# Side-chain changes in an antibody Fv against a bacterial stress-response A/B barrel protein

The site on this bacterial stress-response A/B barrel domain-containing protein posed a mixed chemical problem. Leucine, valine and isoleucine side chains lay among arginines, aspartates, a lysine and a histidine. A binder had to cover nonpolar surface while leaving the charged groups either paired or in water.

Target sequence: MIRHIVMFSAKTPADLAAVRDGLAILGGIPHARRFEVGTNTKRDALSSDVDLIVYAEFDDEAALAAYKADPLYAESIARVRHLRDLRVVADYVVEDAVIADRRG

Starting Fv: VH: EVQLVESGGGLVQPGGSLRLSCAASGFTIMYYLMNWVRQAPGKGLEWVGQIQNIQKGGTTHYAESVKGRFTISRDDSKNSLYLQMNSLKTEDTAVYYCARGGSDEDSVHWYWGQGTTVTVSS VL: DIVMTQTPLSLSVTPGQPASISCKSSQSLLNSNGYTLLNWVLQKPGQSPQRLIYEVSYRDSGVPDRFSGSGSGTDFTLKISRVEAEDVGVYYCMQDLEYLTFGQGTKLEIK

Here is the predicted structure of the unmutated complex.
């Protein structure tokens, strides 16, 4: 399983809603097991550059590739590209991750 | 707000060296394509070189007129871009601008500094 | 290198009148994503450059709507519908497809 994490900023505060909405159309792509667009709370002192987070889970590399090839992916880029500034991507394979489970 | 502030310009003799600095604020410099652009007195704008964002390998490229003499680097701990200029020629006399921008999917937005003046003269 | 050629190199305009600047690239500026990477940059007297137009026709924030860009292939035009005194300066076309290349500049003056 692959976790796909993308951090974005809006060019201006006025653009934030349009960036979020343009990212949200990615949720219509059928290849992700889970898809979220989150708003950064910015409570952490290190958070200042990031406004929005896309988080998605894929069964494998083929699913991630199919997600990126979907027409909605290109449409999301077209809607967002002129309104966003930062875009930083990280992917990791869950089976290779160090995991610590906590009882709550 | 995004700001870029150049410094380190001055008078230097031909064959000399200078190091220009560009302090960035309002963004994290390593995630953006950064450029140096210069303007000789009474002339137009000329691209000097670039350093690519870290996600795309952080590689540098230079105009032929400066290749082998100029080196672009960045210091992420200071959020700063540098231009090391060696073997300076009178033709290198110009105002030097630091600029954020490029053709990639990373950003369509351009920002320019105020410039710093380099004079190469005997 | 992609060569950018501007005409005219100098333009003197009566306030309130239109102005037009042409730019020709030595090759297509279309990237693999379908964007045409042609920009217009203004340098006002004593100031650093500022971008006005990107991707042929998109105005940057704060650029008045009297500025418009058009073109396709290798031929591009910047138009100012009504020139104002604050529009004086040197206008450059710039490609950012393959590194950066600037046109020679067009000096706009008020007569």
């Amino acid at each position: 399983m692959i976790r796909h994490i993308v951090m974005f900023s809006a060019k201006t505060p006025a653009d934030l809603a349009a960036v979020r909405d343009g990212l949200a159309i990615l949720g219509g792509i059928p290849h992700a097991r889970r898809f979220e667009v989150g708003t950064n709370t910015k409570r952490d002192a290190l958070s200042s550059d990031v406004d929005l987070i896309v988080y998605a889970e894929f069964d494998d590399e083929a699913a991630l590739a199919a997600y990126k090839a979907d027409p909605l992916y290109a449409e999301s880029i077209a809607r967002v590209r002129h309104l966003r500034d930062l875009r930083v991507v990280a992917d990791y394979v869950v089976e290779d991750a160090v995991i610590a489970d906590r009882r709550g | 707000e995004v700001q870029l502030v150049e410094s380190g310009g001055g008078l230097v003799q031909p064959g000399g060296s200078l190091r220009l600095s560009c302090a960035a604020s309002g963004f994290t410099i390593m995630y953006y394509l950064m450029n140096w652009v210069r303007q000789a007195p009474g002339k137009g704008l000329e691209w000097v070189g670039q350093i690519q964002n870290i996600q795309k390998g952080g590689t540098t490229h230079y105009a032929e007129s400066v290749k082998g003499r100029f080196t672009i680097s960045r210091d992420d701990s200071k959020n700063s871009l540098y231009l090391q200029m060696n073997s300076l020629k009178t033709e290198d006399t110009a105002v030097y601008y630091c600029a954020r921008g490029g053709s990639d999917e990373d950003s369509v937005h351009w920002y320019w500094g105020q410039g710093t003046t380099v004079t190469v003269s005997s | 290198d992609i060569v950018m050629t501007q005409t005219p190199l100098s333009l003197s305009v009566t306030p309130g009148q239109p102005a037009s600047i042409s730019c020709k690239s030595s090759q297509s500026l279309l990237n693999s994503n379908g964007y045409t990477l042609l920009n217009w940059v203004l340098q006002k007297p004593g100031q650093s450059p500022q971008r006005l137009i990107y991707e042929v026709s998109y105005r940057d924030s704060g650029v008045p709507d009297r500025f418009s860009g058009s073109g396709s292939g290798t031929d591009f035009t910047l138009k100012i519908s009504r020139v104002e005194a604050e529009d004086v300066g040197v206008y450059y076309c710039m490609q950012d497809l393959e590194y950066l290349t600037f046109g020679q500049g067009t000096k706009l003056e008020i007569k």

All structures were modelled, and whether a change raised or lowered binding was a computed prediction that no experiment checked. The prefixes H: and L: mark the binder's heavy and light chains, and unprefixed residues belong to the target. Numbering runs sequentially along each chain rather than following an antibody scheme. Each trial was compared with the parent, the best design up to that point.

## Trial 1: H:V108T

H:V108T, in CDR-H3, left the modelled interaction essentially unchanged and was not kept. Threonine preserved valine's branched shape while replacing a methyl group with a hydroxyl. Neither the starting design nor the variant could be placed reliably on the target, so no contacts could be compared.

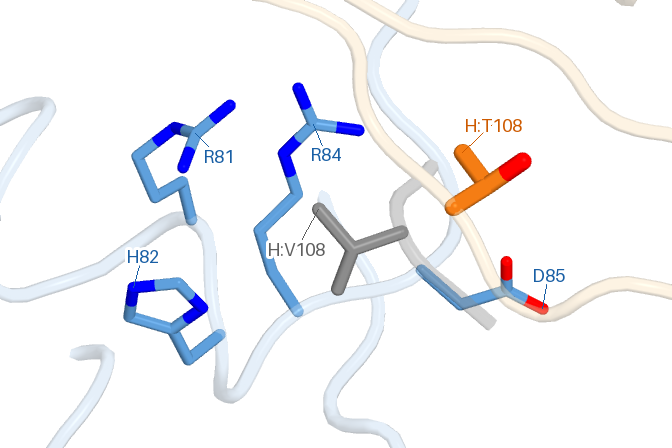
H:V108T with target Arg81, His82, Arg84 and Asp85, showing the old side chain in gray, the new one in orange and target residues in blue. In every panel, a dashed line is a polar contact in that particular model; the text counts only contacts that most of the models share.

## Trial 2: H:Y32K

H:Y32K gave a poorer predicted binder. An aromatic ring in CDR-H1 became a flexible, positively charged side chain. The binding mode remained uncertain, leaving the loss without a structural explanation.

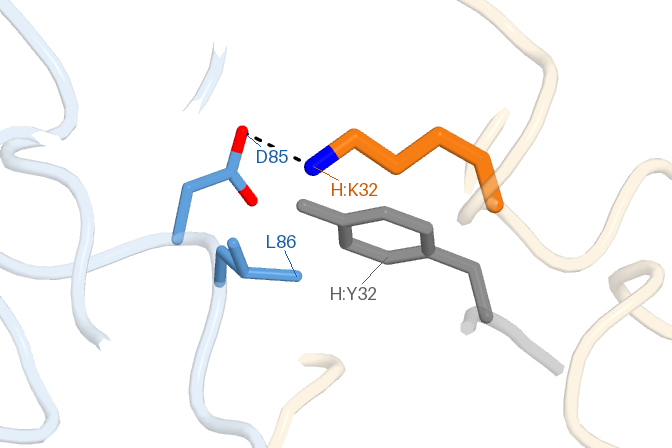
H:Y32K with target Asp85 and Leu86.

## Trial 3: H:D106E/L:E55S/L:D60K

With H:D106E/L:E55S/L:D60K, the modelled interaction got weaker. The changes lengthened an acidic side chain in CDR-H3 and made CDR-L2 more positive. No dependable contacts emerged, and the individual effects could not be separated.

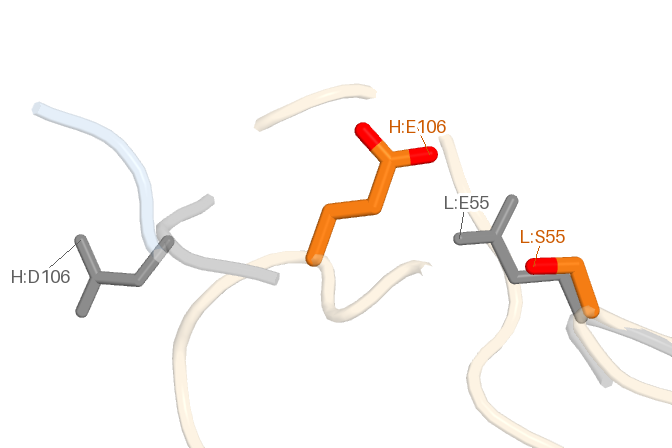
H:D106E/L:E55S, with the old binder laid onto the new pose and no target residue near enough to draw.

## Trial 4: H:D106E/H:H109W/L:Y58D

H:D106E/H:H109W/L:Y58D also lowered predicted binding. The longer acid came this time with a bulky indole in CDR-H3 and a carboxylate replacing a ring in CDR-L2. The complex stayed poorly defined, and no single change could be blamed.

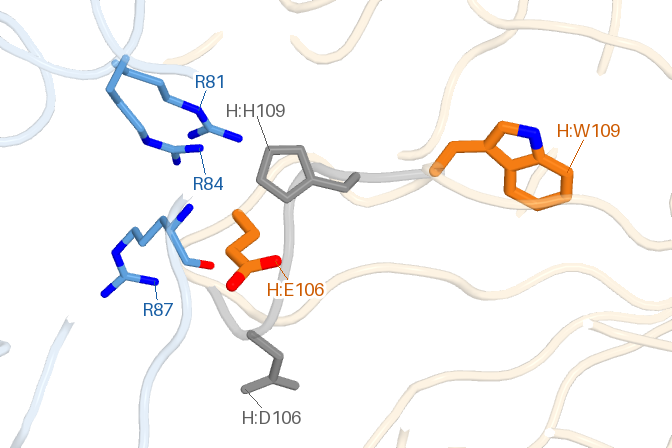
H:D106E/H:H109W with target Arg81, Arg84 and Arg87, the old binder laid onto the new pose.

## Trial 5: H:H109Q/L:Y35W

The H:H109Q/L:Y35W variant was a poorer predicted binder. An amide replaced the CDR-H3 imidazole, and a larger ring system replaced the CDR-L1 phenol. Neither position had trustworthy contacts before or after.

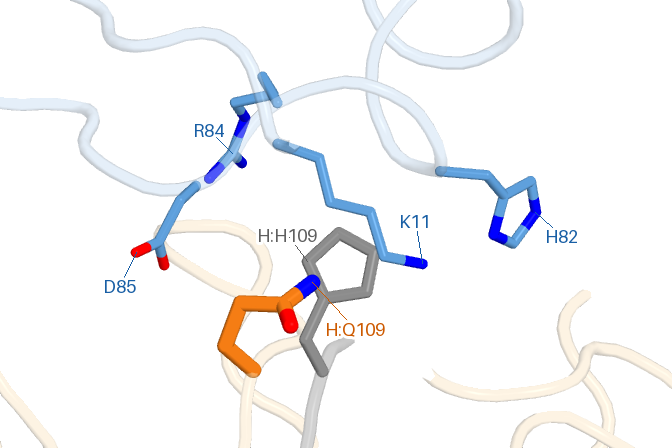
H:H109Q with target Lys11, His82, Arg84 and Asp85.

## Trial 6: H:R100L

H:R100L weakened the modelled interaction. Leucine removed a positive charge and its hydrogen-bond donors from the base of CDR-H3. With the Fv's placement unresolved, no lost partner could be identified.

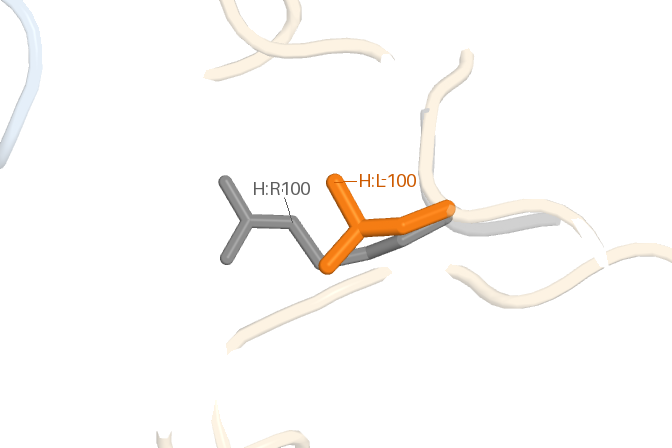
H:R100L, with the old binder laid onto the new pose and no target residue within drawing range.

## Trial 7: H:Y31R/H:S107W/H:H109R

Predicted binding stayed about level after H:Y31R/H:S107W/H:H109R, and the parent was retained. Adding two positive charges and a large aromatic group to the heavy-chain loops did not settle how the Fv sat on the target. Opposing effects may have cancelled.

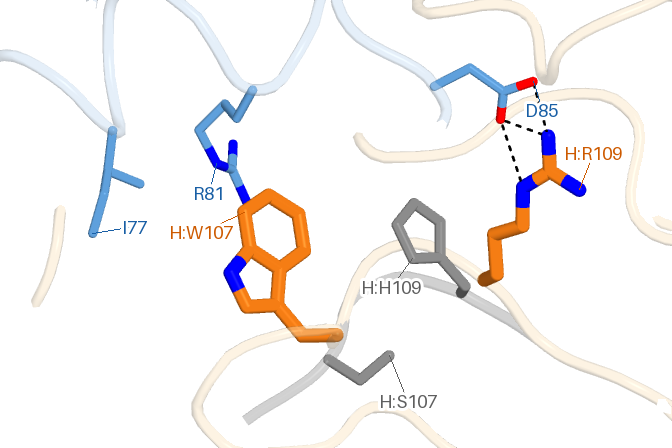
H:S107W/H:H109R with target Ile77, Arg81 and Asp85, the old binder laid onto the new pose.

## Trial 8: H:Y32L

H:Y32L produced a poorer predicted binder, again without a reliable complex. Since neither lysine nor leucine had substituted for H:Tyr32, its ring or hydroxyl may have mattered more than hydrophobicity alone.

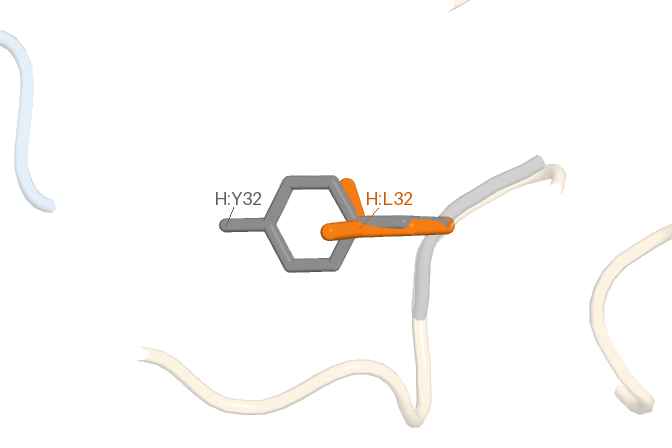
H:Y32L, with the old binder laid onto the new pose and no target residue close enough to show.

## Trial 9: H:H109D/L:E55N

The modelled interaction got weaker with H:H109D/L:E55N. CDR-H3 gained a negative charge while CDR-L2 lost one. The geometry was too uncertain to show which change mattered.

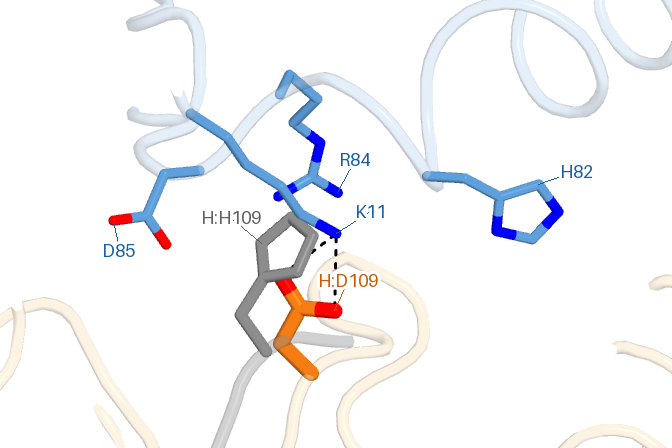
H:H109D with target Lys11, His82, Arg84 and Asp85.

## Trial 10: H:R100N

H:R100N reduced predicted binding, and contacts remained undefined. Both a polar and a nonpolar neutral replacement had now fared worse than H:Arg100, suggesting a need for its charge or reach.

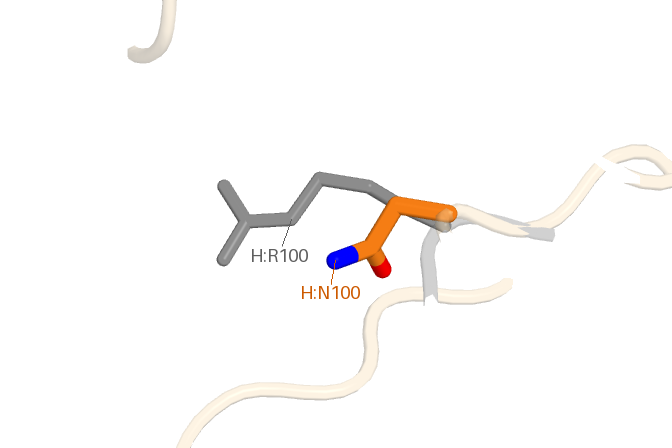
H:R100N, with the old binder laid onto the new pose and no target residue near enough to draw.

## Trial 11: L:D96T

L:D96T made the modelled interaction far stronger, and the variant became the parent. The Fv now adopted a well-defined position on the target, yet L:Thr96, in CDR-L3, made no persistent contact with it. Direct contacts therefore did not explain the gain. Replacing the carboxylate with a small neutral group may have acted indirectly, perhaps by changing how the neighbouring loops were arranged.

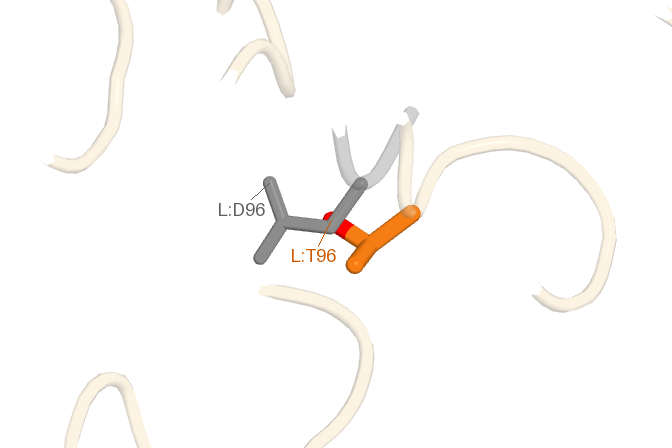
L:D96T, with no target residue close enough to show.

## Trial 12: H:V108E

H:V108E yielded a far poorer predicted binder and was discarded. In the parent, H:Val108 rested against target Arg81, whereas the variant lost its defined binding mode altogether. Although glutamate can pair with arginine, this position probably suited a compact, uncharged side chain. That reading fitted the earlier tolerance of threonine, though that trial had lacked a reliable complex.

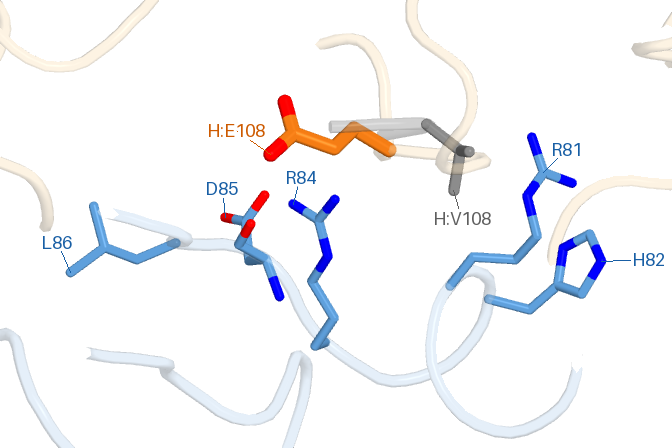
H:V108E laid onto the earlier design's pose, with target Arg81, His82, Arg84, Asp85 and Leu86.

## Trial 13: H:Y31F/H:D106N

H:Y31F/H:D106N gave a better predicted binder and was carried forward. In CDR-H1, H:Phe31 covered target Leu86 and Val88 as tyrosine had, and a ring without a hydroxyl plausibly suited these nonpolar strand residues. H:Asp106 had only grazed Arg84, whereas H:Asn106 lay against helix residue Ile77 and hydrogen-bonded to Arg81 through its own backbone.

Nearby, H:Ser103 gained contact with Leu86 and hydrogen bonds to the main chain of Asp85 and Arg87. CDR-H3 appeared to have seated more closely, but neither change could be credited alone.

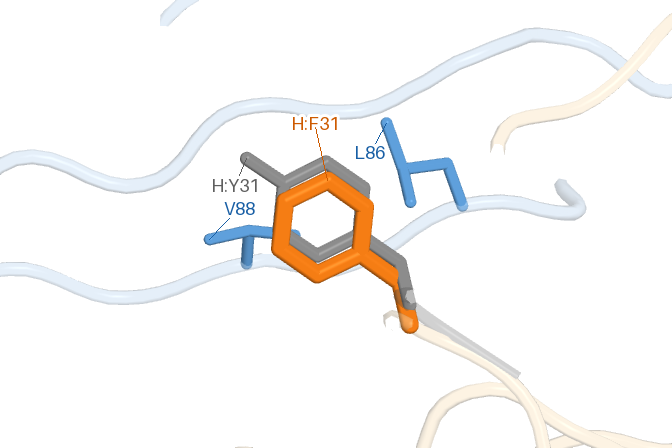
H:Y31F with target Leu86 and Val88.

## Trial 14: H:Q55L/L:Y35V

After H:Q55L/L:Y35V the modelled interaction got weaker, so the parent stood. In CDR-H2, H:Leu55 touched target Val88 as glutamine had. L:Tyr35 had both packed against Arg81 and hydrogen-bonded to it, while the shorter L:Val35 held no lasting target contact. That loss was the likelier cause, although the changes were not tested separately.

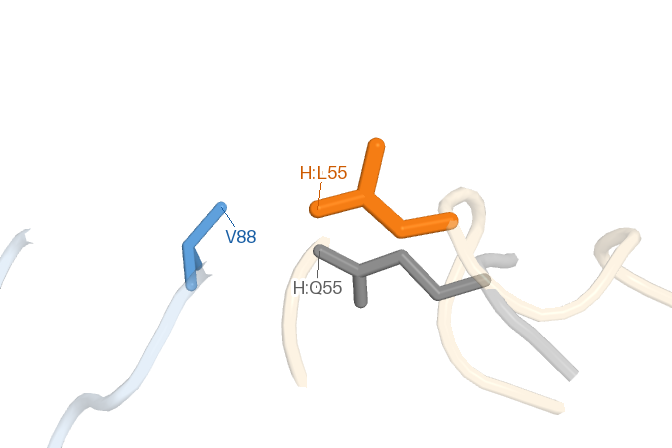
H:Q55L with target Val88.

## Trial 15: H:K56E/H:N106D/H:H109T

H:K56E/H:N106D/H:H109T strengthened the modelled interaction and was kept. In CDR-H2, neither H:Lys56 nor H:Glu56 engaged the target consistently. The restored H:Asp106 retained asparagine's contacts with Ile77 and Arg81, which thus did not require the amide, and added a salt bridge to Arg87.

H:Thr109 sat against Lys11 and Asp85 as histidine had, but exchanged hydrogen bonds to the backbone of His82 and Arg84 for hydrogen bonding to Asp85. Better pairing of the target's charged groups may have explained the gain, but no change was isolated.

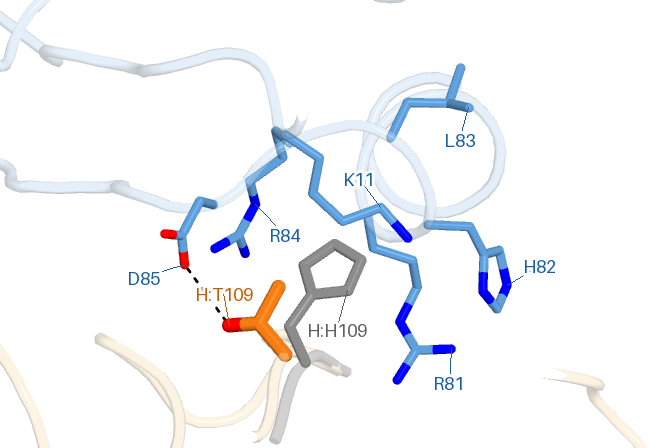
H:H109T with target Lys11, Arg81, His82, Leu83, Arg84 and Asp85.

## The resulting design: H:Y31F/H:K56E/H:H109T/L:D96T

The design from trial 15 was the best overall. It was a far better predicted binder than the starting Fv, and its interface was modelled with confidence.

Final Fv: VH: EVQLVESGGGLVQPGGSLRLSCAASGFTIMFYLMNWVRQAPGKGLEWVGQIQNIQEGGTTHYAESVKGRFTISRDDSKNSLYLQMNSLKTEDTAVYYCARGGSDEDSVTWYWGQGTTVTVSS VL: DIVMTQTPLSLSVTPGQPASISCKSSQSLLNSNGYTLLNWVLQKPGQSPQRLIYEVSYRDSGVPDRFSGSGSGTDFTLKISRVEAEDVGVYYCMQTLEYLTFGQGTKLEIK

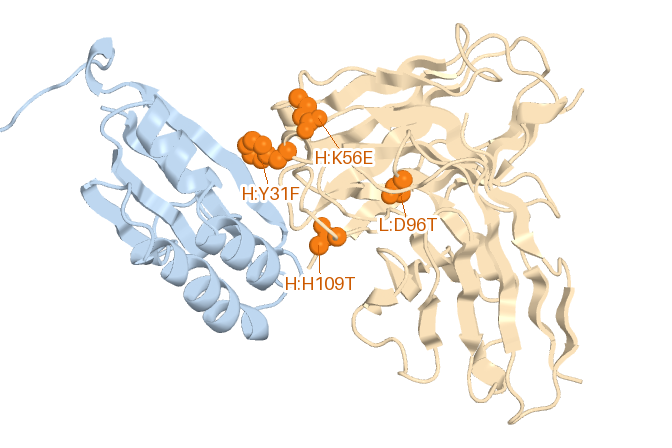
The whole final complex, with the target in pale blue, the binder in pale orange and side chains that differ from the start as orange spheres.

## What the predictions favored

The predictions favored aromatic rings over the target's strand, with H:Phe31 on Leu86 and Val88 and H:Tyr32 on Asp85 and Leu86. Polar H:Ser103 and H:Gln55 hydrogen-bonded to the backbone of Arg87 and Val89, respectively, and H:Thr28 bonded to Asp49. Along the helix and adjoining loop, compact H:Val108 met Arg81 and His82, L:Tyr35 held Arg81, and L:Tyr54 and L:Tyr58 lay against His82.

The target's charges called for well-placed partners. Asp85 paired with basic H:Arg100 and hydrogen-bonded to H:Thr109. Acids met the arginines: H:Asp104 at Arg84 and Arg87, H:Asp106 at Arg87, and L:Glu55 at Arg81. H:Ser107 also hydrogen-bonded to Arg84. Many of these roles rested on the final model without a single-change test.

The clearest isolated gain came from neutral L:Thr96 in place of aspartate, outside the direct contacts. The predictions argued against glutamate in place of H:Val108 and against replacing H:Tyr32 or H:Arg100. Less certainly, because those changes came in combinations, they also disfavored giving up L:Tyr35, L:Glu55 or L:Tyr58.